Reshaping a nanobody against a STAS domain

A phenylalanine set in a loop, beside a stretch of helical surface, is the most distinctive residue of this site. It belongs to a STAS domain-containing protein from Gammaproteobacteria, and the sequence used may be just one domain of that protein. All structures and binding effects described here were computed, and experiments would be needed to confirm them.

Target sequence: MSGARIVKRQQDELRVEGDLVFETVGPLLSEGVSLFGGGSRITIDLAGVGAIDSAGVALLLEWLSRARERGCSIAFRDVPDALWRIARLSNLDSLLPVAD

Starting nanobody: QVQLQESGGGLVEAGGSLRLSCLGSGLTSNFLAVGWFRQAPGKEREFVASILLRVGLTNYADSVKGRFTISRDNAKNTVYLQMSSLKPEDTAVYYCAGLTRDGRAVWGQGTQVTVSS

Structure prediction before any mutation:
Amino acid sequence: MSGARIVKRQQDELRVEGDLVFETVGPLLSEGVSLFGGGSRITIDLAGVGAIDSAGVALLLEWLSRARERGCSIAFRDVPDALWRIARLSNLDSLLPVAD
Amino acid sequence: QVQLQESGGGLVEAGGSLRLSCLGSGLTSNFLAVGWFRQAPGKEREFVASILLRVGLTNYADSVKGRFTISRDNAKNTVYLQMSSLKPEDTAVYYCAGLTRDGRAVWGQGTQVTVSS
């Protein structure tokens, strides 16, 4: 029911707010990709994320793939414990670059 | 244009089982994830289960955990929902939905499941 959104915080920093579940991640996929510019380095802050399911993991992985295609480097900050647990169950945790 | 088609619905007695199928051409190339949703008369549509197509990671609503299993067969371009220990409250139209790689949701037409007591 609650939506999810991307908030541009600073130059080259994005924050994701809301739940990252099957019902919410679709619009974020293209919205996030629209912000990936070649040669840029973007930190994606996840401190505002609420509930997460496996679709949230799919979003982050697709963002990584699309950023690479565009020559954009992305990294994640404040990754929620729930997301780490899901990612580790599938050996995907090593694929998520973490920012300081 | 990508499309999804459900099948397998029907009438079943309480305690019984059904398997729903969701067929989509080029399933793994067109979709990141597939989910099952259901809507009973007079109620809002609710999430049932989902699967990430490339890695097979699943998620379930609490109301169906232990009774329903989502799976995929990539060679057949099909996602399945195996429903067991069915209850009258599982009666609903079941929809499959796919999350495309460009962020859109694609919905099937729905298949009716009716569980008699």

Residues are numbered sequentially along each chain, without an antibody numbering scheme. Each step was made on the best design so far, the current lead, and compared with it.

The first step was A97->I in CDR3. The starting nanobody could not be placed reliably on the target, so A97 had no assignable contacts. The variant ranked better and became the current lead. It had a defined binding mode, with I97 against target F22. The larger, branched side chain probably gave the aromatic ring a hydrophobic partner that a methyl group could not provide.

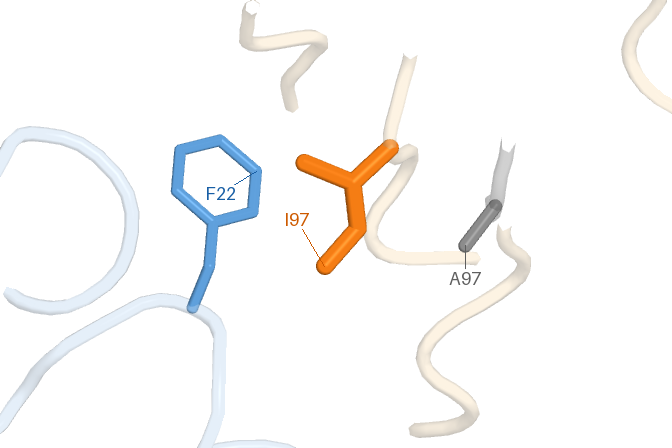
A97->I beside target F22, with the old side chain in gray, the new one in orange and the target in blue. Throughout, dashed lines are the polar contacts of just the one model drawn; a bond that most other predictions lack is treated as absent in the text.

Next came G103->A, at a CDR3 glycine that grazed target G26, P27 and L29. It came out far behind in the prediction and was dropped. No dependable pose remained. Perhaps the methyl group crowded this close approach or changed the loop's conformation, while adding too little surface to compensate.

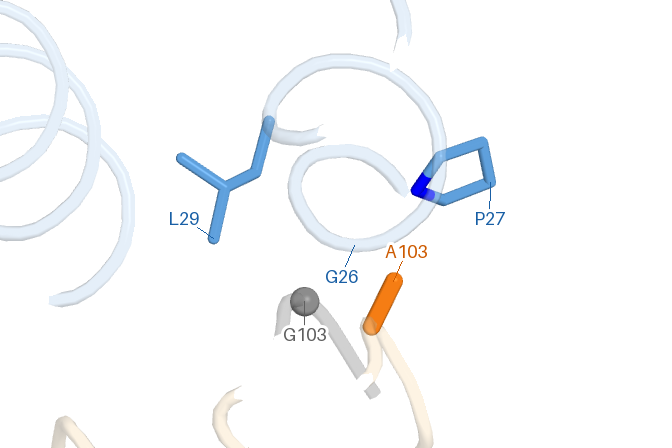
G103->A near target G26, P27 and L29.

Step three combined G35->I in CDR1 with R101->P in CDR3. G35 lightly touched target F22, while R101 formed a salt bridge with target E62 and a backbone hydrogen bond to R66. The pair ranked far worse and was discarded, its placement now uncertain. Proline removes both the charge and the backbone NH, and isoleucine may not have fitted in a glycine's space, so either could have been responsible.

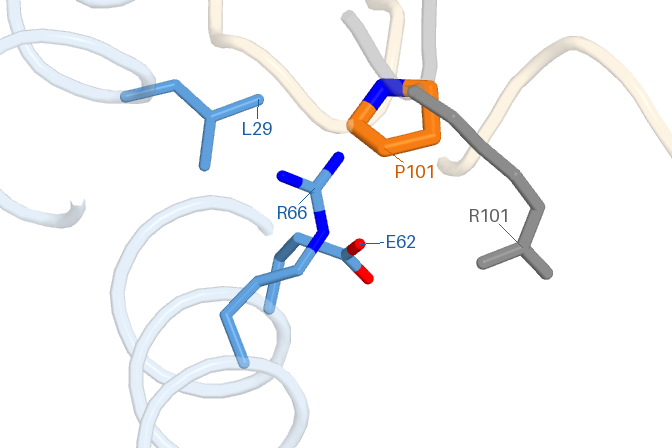
R101->P overlaid on the earlier pose, with target L29, E62 and R66.

Step four made L32->K, N59->F and L99->Y, one in each CDR. L32 lay against target E62, N59 brushed S54 and I86, and L99 packed against F22 and V25. This set was expected to reduce affinity sharply and was not kept. There was no reliable complex to inspect. Lysine near a glutamate looks attractive, but any gain may have been outweighed by disturbed leucine packing or the bulk of the new rings.

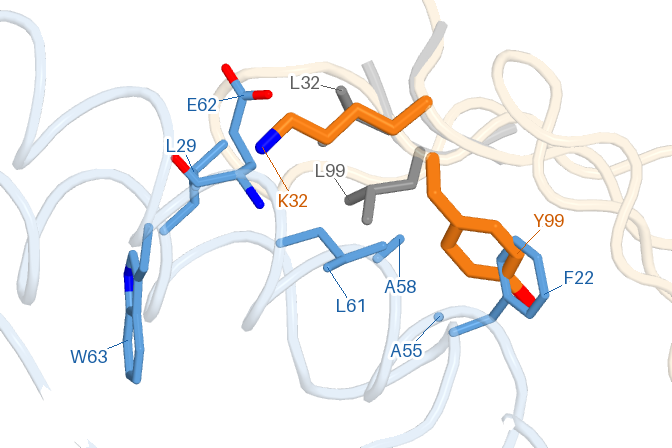
L99->Y and L32->K overlaid on the earlier pose, with target residues including F22, A55, A58 and E62.

In step five, I97->V shortened the side chain on target F22, and G103->F replaced the glycine skimming G26, P27 and L29. The variant ranked about the same, and the current lead stayed. V97 still met F22, and F103 spread over target V25, L29, A58, L59 and E62. Nanobody F47 gained contact with target D53, but L32 left E62 and R101 lost its bonds to E62 and R66. Position 103 could evidently hold more than glycine, and the ring's new packing may have roughly repaid what was displaced.

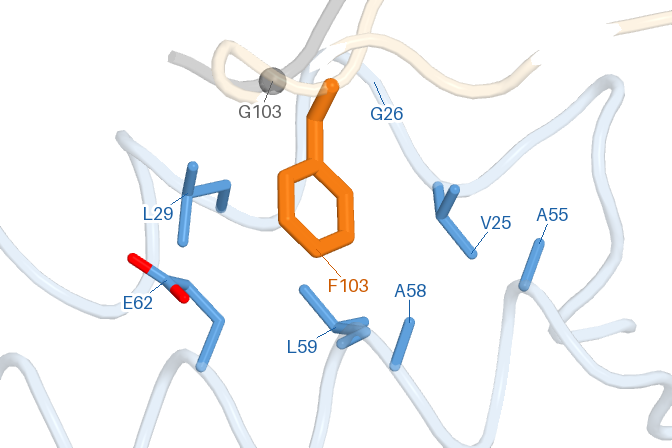
G103->F among target V25, L29, A58, L59 and E62.

Step six tried I97->W alone, again at the residue resting on target F22. It ranked far worse, so isoleucine stayed. The nanobody no longer settled into a clear position, which suggests that the indole was too large for the space beside F22.

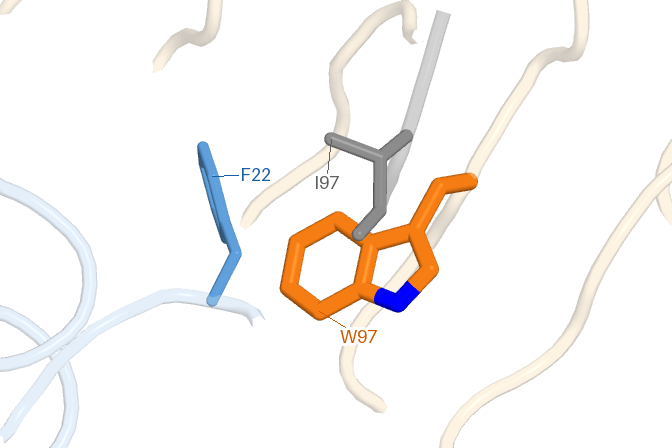
I97->W beside target F22.

Step seven brought together A33->S in CDR1, L52->Y in CDR2 and I97->F. A33 and I97 both contacted target F22, and L52 covered S54, V57 and A58. The combination came out behind in the prediction and was set aside. Its pose was unresolved. A hydroxyl beside F22 or aromatic bulk at either aliphatic position could have spoiled the fit, but these effects were not separated.

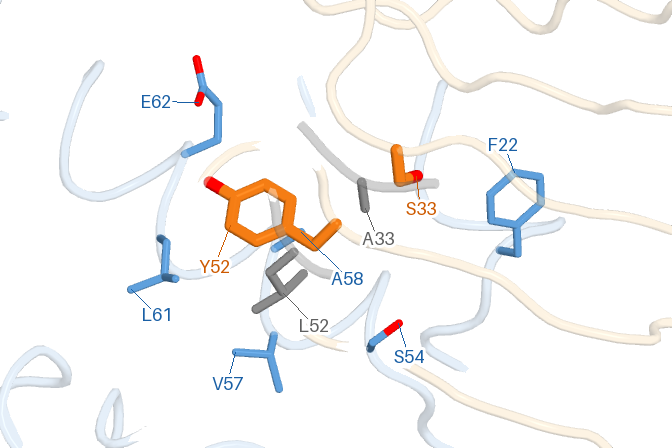
L52->Y and A33->S with target F22, S54, V57 and A58.

With G103->T, step eight returned to the glycine at the edge of target G26, P27 and L29. A large reduction in affinity was predicted, and glycine was retained. As with alanine, no trustworthy pose emerged. Smaller side chains here may pay the cost of replacing glycine without reaching the surface that phenylalanine found.

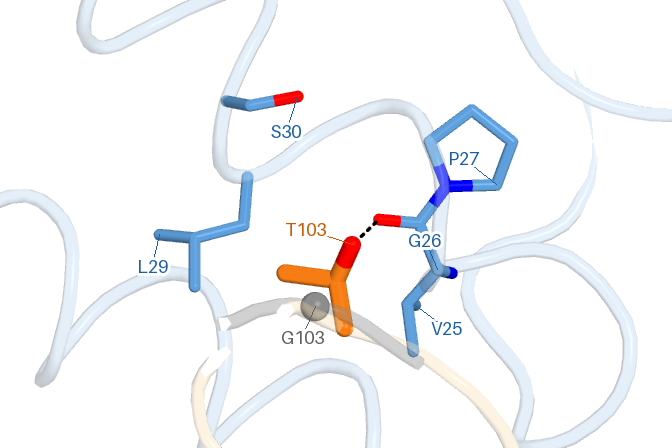
G103->T near target V25, G26, P27, L29 and S30.

Step nine paired L57->Y in CDR2 with A105->N in CDR3. L57 leaned on target I86, and A105 only just reached F22. The pair was expected to enhance affinity, and both were carried forward. Y57 kept the I86 contact, packed against target S54 and made a backbone hydrogen bond to it, while N105 hydrogen-bonded to the backbone of F22. Nanobody N59 also met target D53, although L52 lost S54. Hydrogen bonds at separate parts of the site plausibly steadied the complex, though neither substitution can take the credit alone.

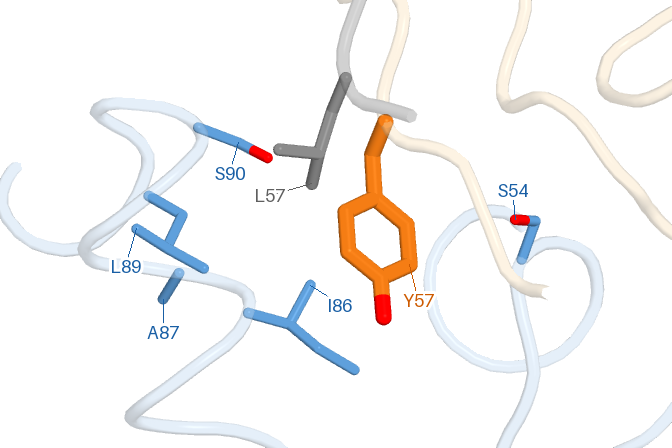
L57->Y with target S54, I86, L89 and S90.

Step ten made Y57->L, I97->L and L99->I. Y57 engaged target S54 and I86, I97 sat on F22, and L99 spanned F22, V25 and A55. The result ranked far worse, leaving the current lead unchanged. L57 retained only its S54 packing, and although L97 and I99 both touched F22, I99 missed V25 and A55. Nanobody S50, L52 and N59 lost interactions with target S54, V57 and D53, respectively. Removing the tyrosine may explain much of this, but side-chain branching in CDR3 could also have mattered.

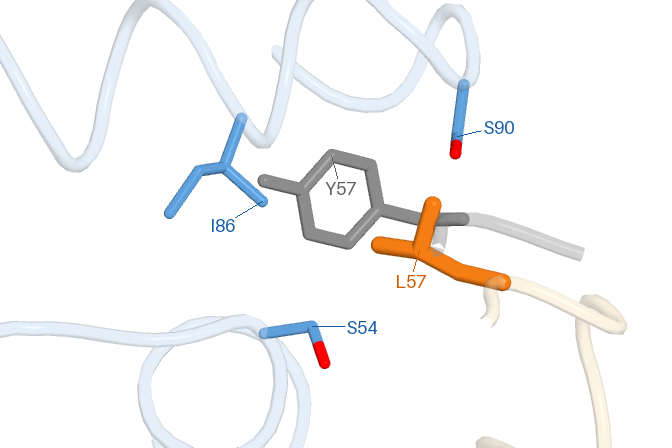
Y57->L with target S54, I86 and S90.

Step eleven stayed within CDR2, with L52->I, R54->L and V55->I. L52 contacted target V57 and A58, nanobody R54 lay on L61, and V55 met L92. The variant ranked worse and was not adopted. I52 traded A58 for target S54, I55 kept L92, and L54 found no consistent partner. Nanobody Y57 also let go of S54, and N59 of D53. The more hydrophobic loop seemed to sit less well, perhaps because leucine lacked arginine's reach or the isoleucines shifted their neighbors.

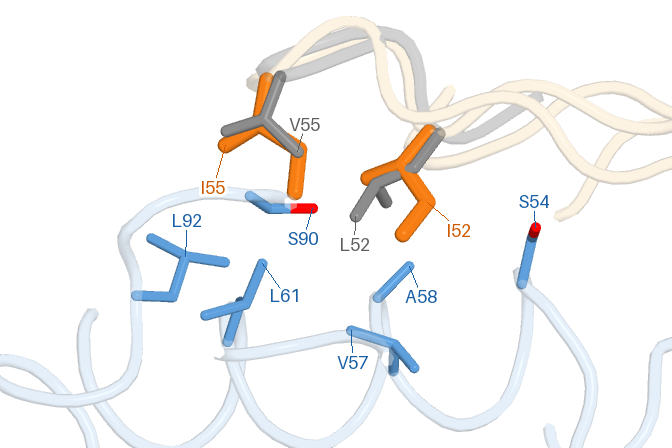
L52->I and V55->I with target S54, V57, A58 and L92.

Step twelve introduced charges through Y57->D and G103->R. Y57 had held target S54 and I86, while G103 made glancing contact with G26, P27 and L29. The prediction put this variant far behind, and it was abandoned. It had no convincing orientation on the target. Aspartate would be a poor partner for the nonpolar I86, and position 103 had already proved sensitive, so both may have contributed.

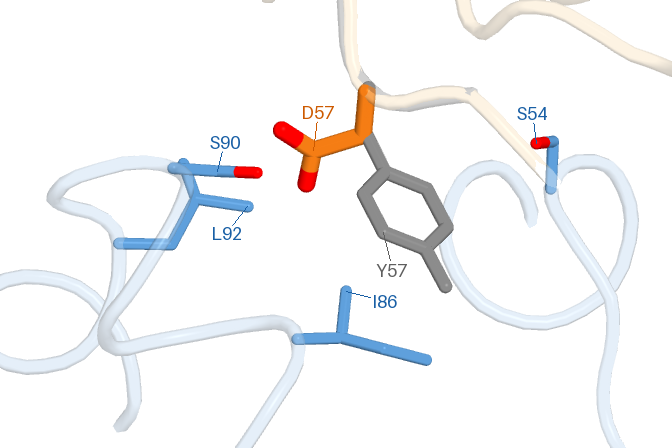
Y57->D overlaid on the earlier pose, with target S54, I86, S90 and L92.

Step thirteen made V34->M in CDR1, N59->T in CDR2 and D102->T in CDR3. V34 was marginally in contact with target F22, N59 rested on D53, and D102 had no stable target contact. This set came out ahead in the prediction and became the current lead. M34 and T59 kept the same partners, and T102 grazed target L29. The clearer changes were nearby, where nanobody A33 packed against target S54, F47 met D53, and S50 hydrogen-bonded to the S54 backbone. The benefit may therefore have been indirect, through better seating around D53 and S54.

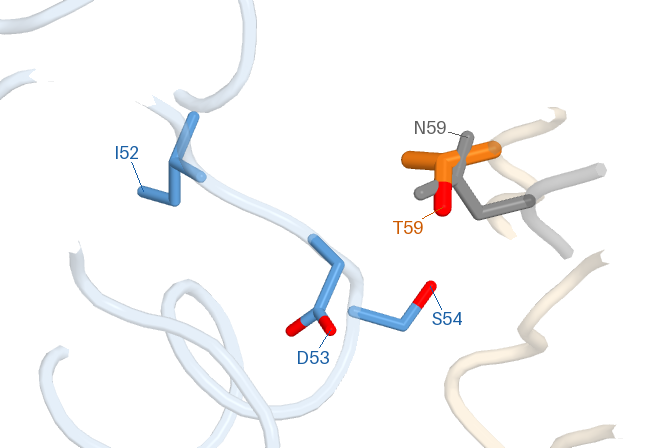
N59->T beside target I52, D53 and S54.

Step fourteen tested T59->D and I97->Y, at residues lying against target D53 and F22, respectively. It ranked far worse, and neither substitution was kept. Y97 packed against F22 and hydrogen-bonded to its backbone, Y57 reached target L89, and R101 gained packing on E62 and a salt bridge with E69. However, D59 only brushed D53 and S54, and the contacts just gained by A33, F47 and S50 disappeared. Repulsion between the aspartates is a likely cause, though the ring at 97 may also have displaced the nanobody.

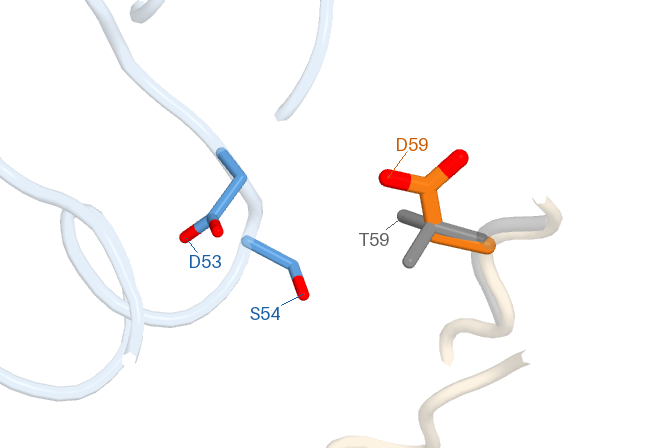
T59->D near target D53 and S54, with the earlier nanobody overlaid on the new pose.

Step fifteen combined Y57->K with G98->Q in CDR3. Y57 now lay on target V57 and I86 and kept its backbone hydrogen bond to S54, while G98 sat at the fringe of F22. The pair was expected to reduce affinity greatly and was rejected. The complex could not be modelled with confidence. Lysine probably replaced the ring's packing poorly, and glutamine may have been too large at 98.

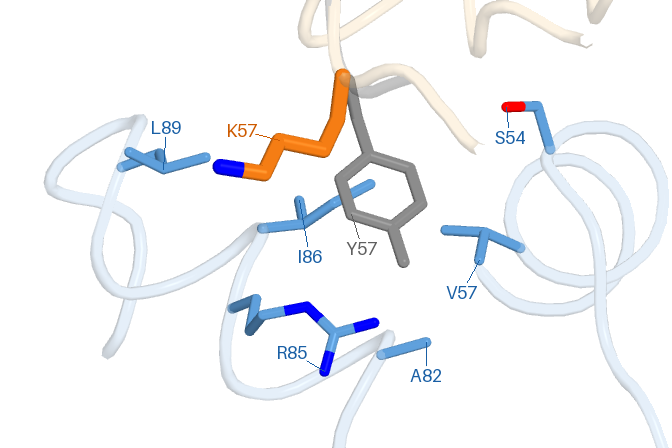
Y57->K overlaid on the earlier pose, with target S54, V57, R85 and I86.

Step sixteen made V55->Y and G98->A. V55 had only slight contact with target I86, S90 and L92, as G98 did with F22. The variant ranked better, and both substitutions were kept. Y55 packed against target L61 and S90, while A98 remained peripheral to F22. The contacts point to tyrosine spanning a gap that valine could not, but alanine may also have helped by stiffening CDR3.

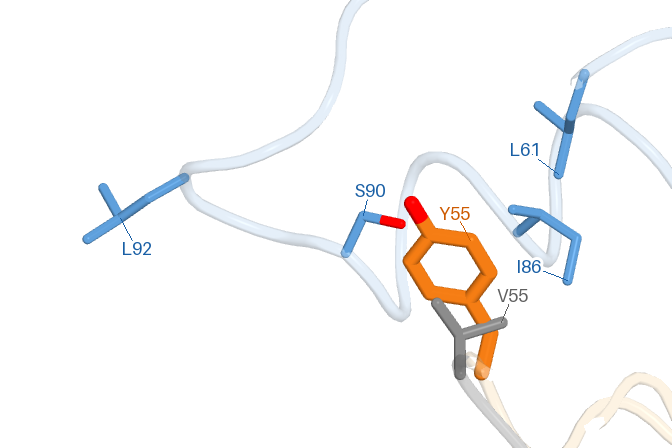
V55->Y among target L61, I86, S90 and L92.

That design was the best overall. It carried V34->M, V55->Y, L57->Y, N59->T, A97->I, G98->A, D102->T and A105->N, ranked far better than the start, and had a confidently predicted interface.

Final nanobody: QVQLQESGGGLVEAGGSLRLSCLGSGLTSNFLAMGWFRQAPGKEREFVASILLRYGYTTYADSVKGRFTISRDNAKNTVYLQMSSLKPEDTAVYYCIALTRTGRNVWGQGTQVTVSS

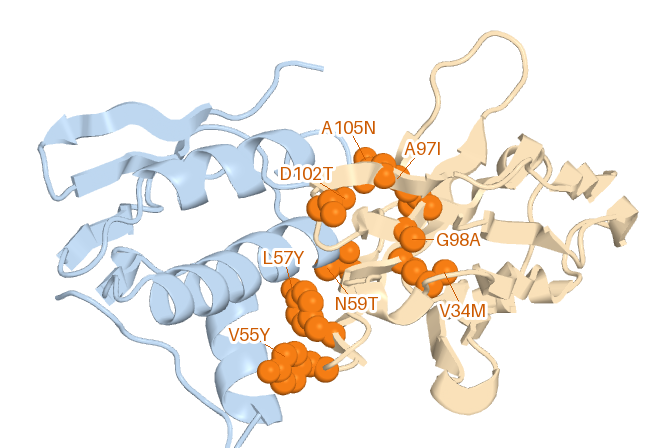
The final complex, with the target in pale blue, the nanobody in pale orange and the side chains that differ from the start as orange spheres.

Taken together, the predictions favored a binder that enclosed target F22 with snug, mostly nonpolar packing. Nanobody A33, framework F37, S50, I97 and L99 surrounded that residue, and N105 hydrogen-bonded to its backbone. The evidence was cleanest at position 97, where isoleucine beat both alanine and tryptophan in single substitutions. Around target D53 and S54, the preferred arrangement used small, neutral, polar residues at 50 and 59, supported by framework F47.

Along the target helices, the predictions favored leucines at 32 and 52 over A58, tyrosine at 55 against L61 and S90, tyrosine at 57 against V57, A82, R85 and I86, and arginine at 101 paired with E62, despite the like charge of nearby R66. These preferences are less certain because they came from combined substitutions. The choices to avoid were aromatic rings at 97 and alanine or threonine at 103, and probably also a charge at 57, an acid facing target D53, and proline in place of R101.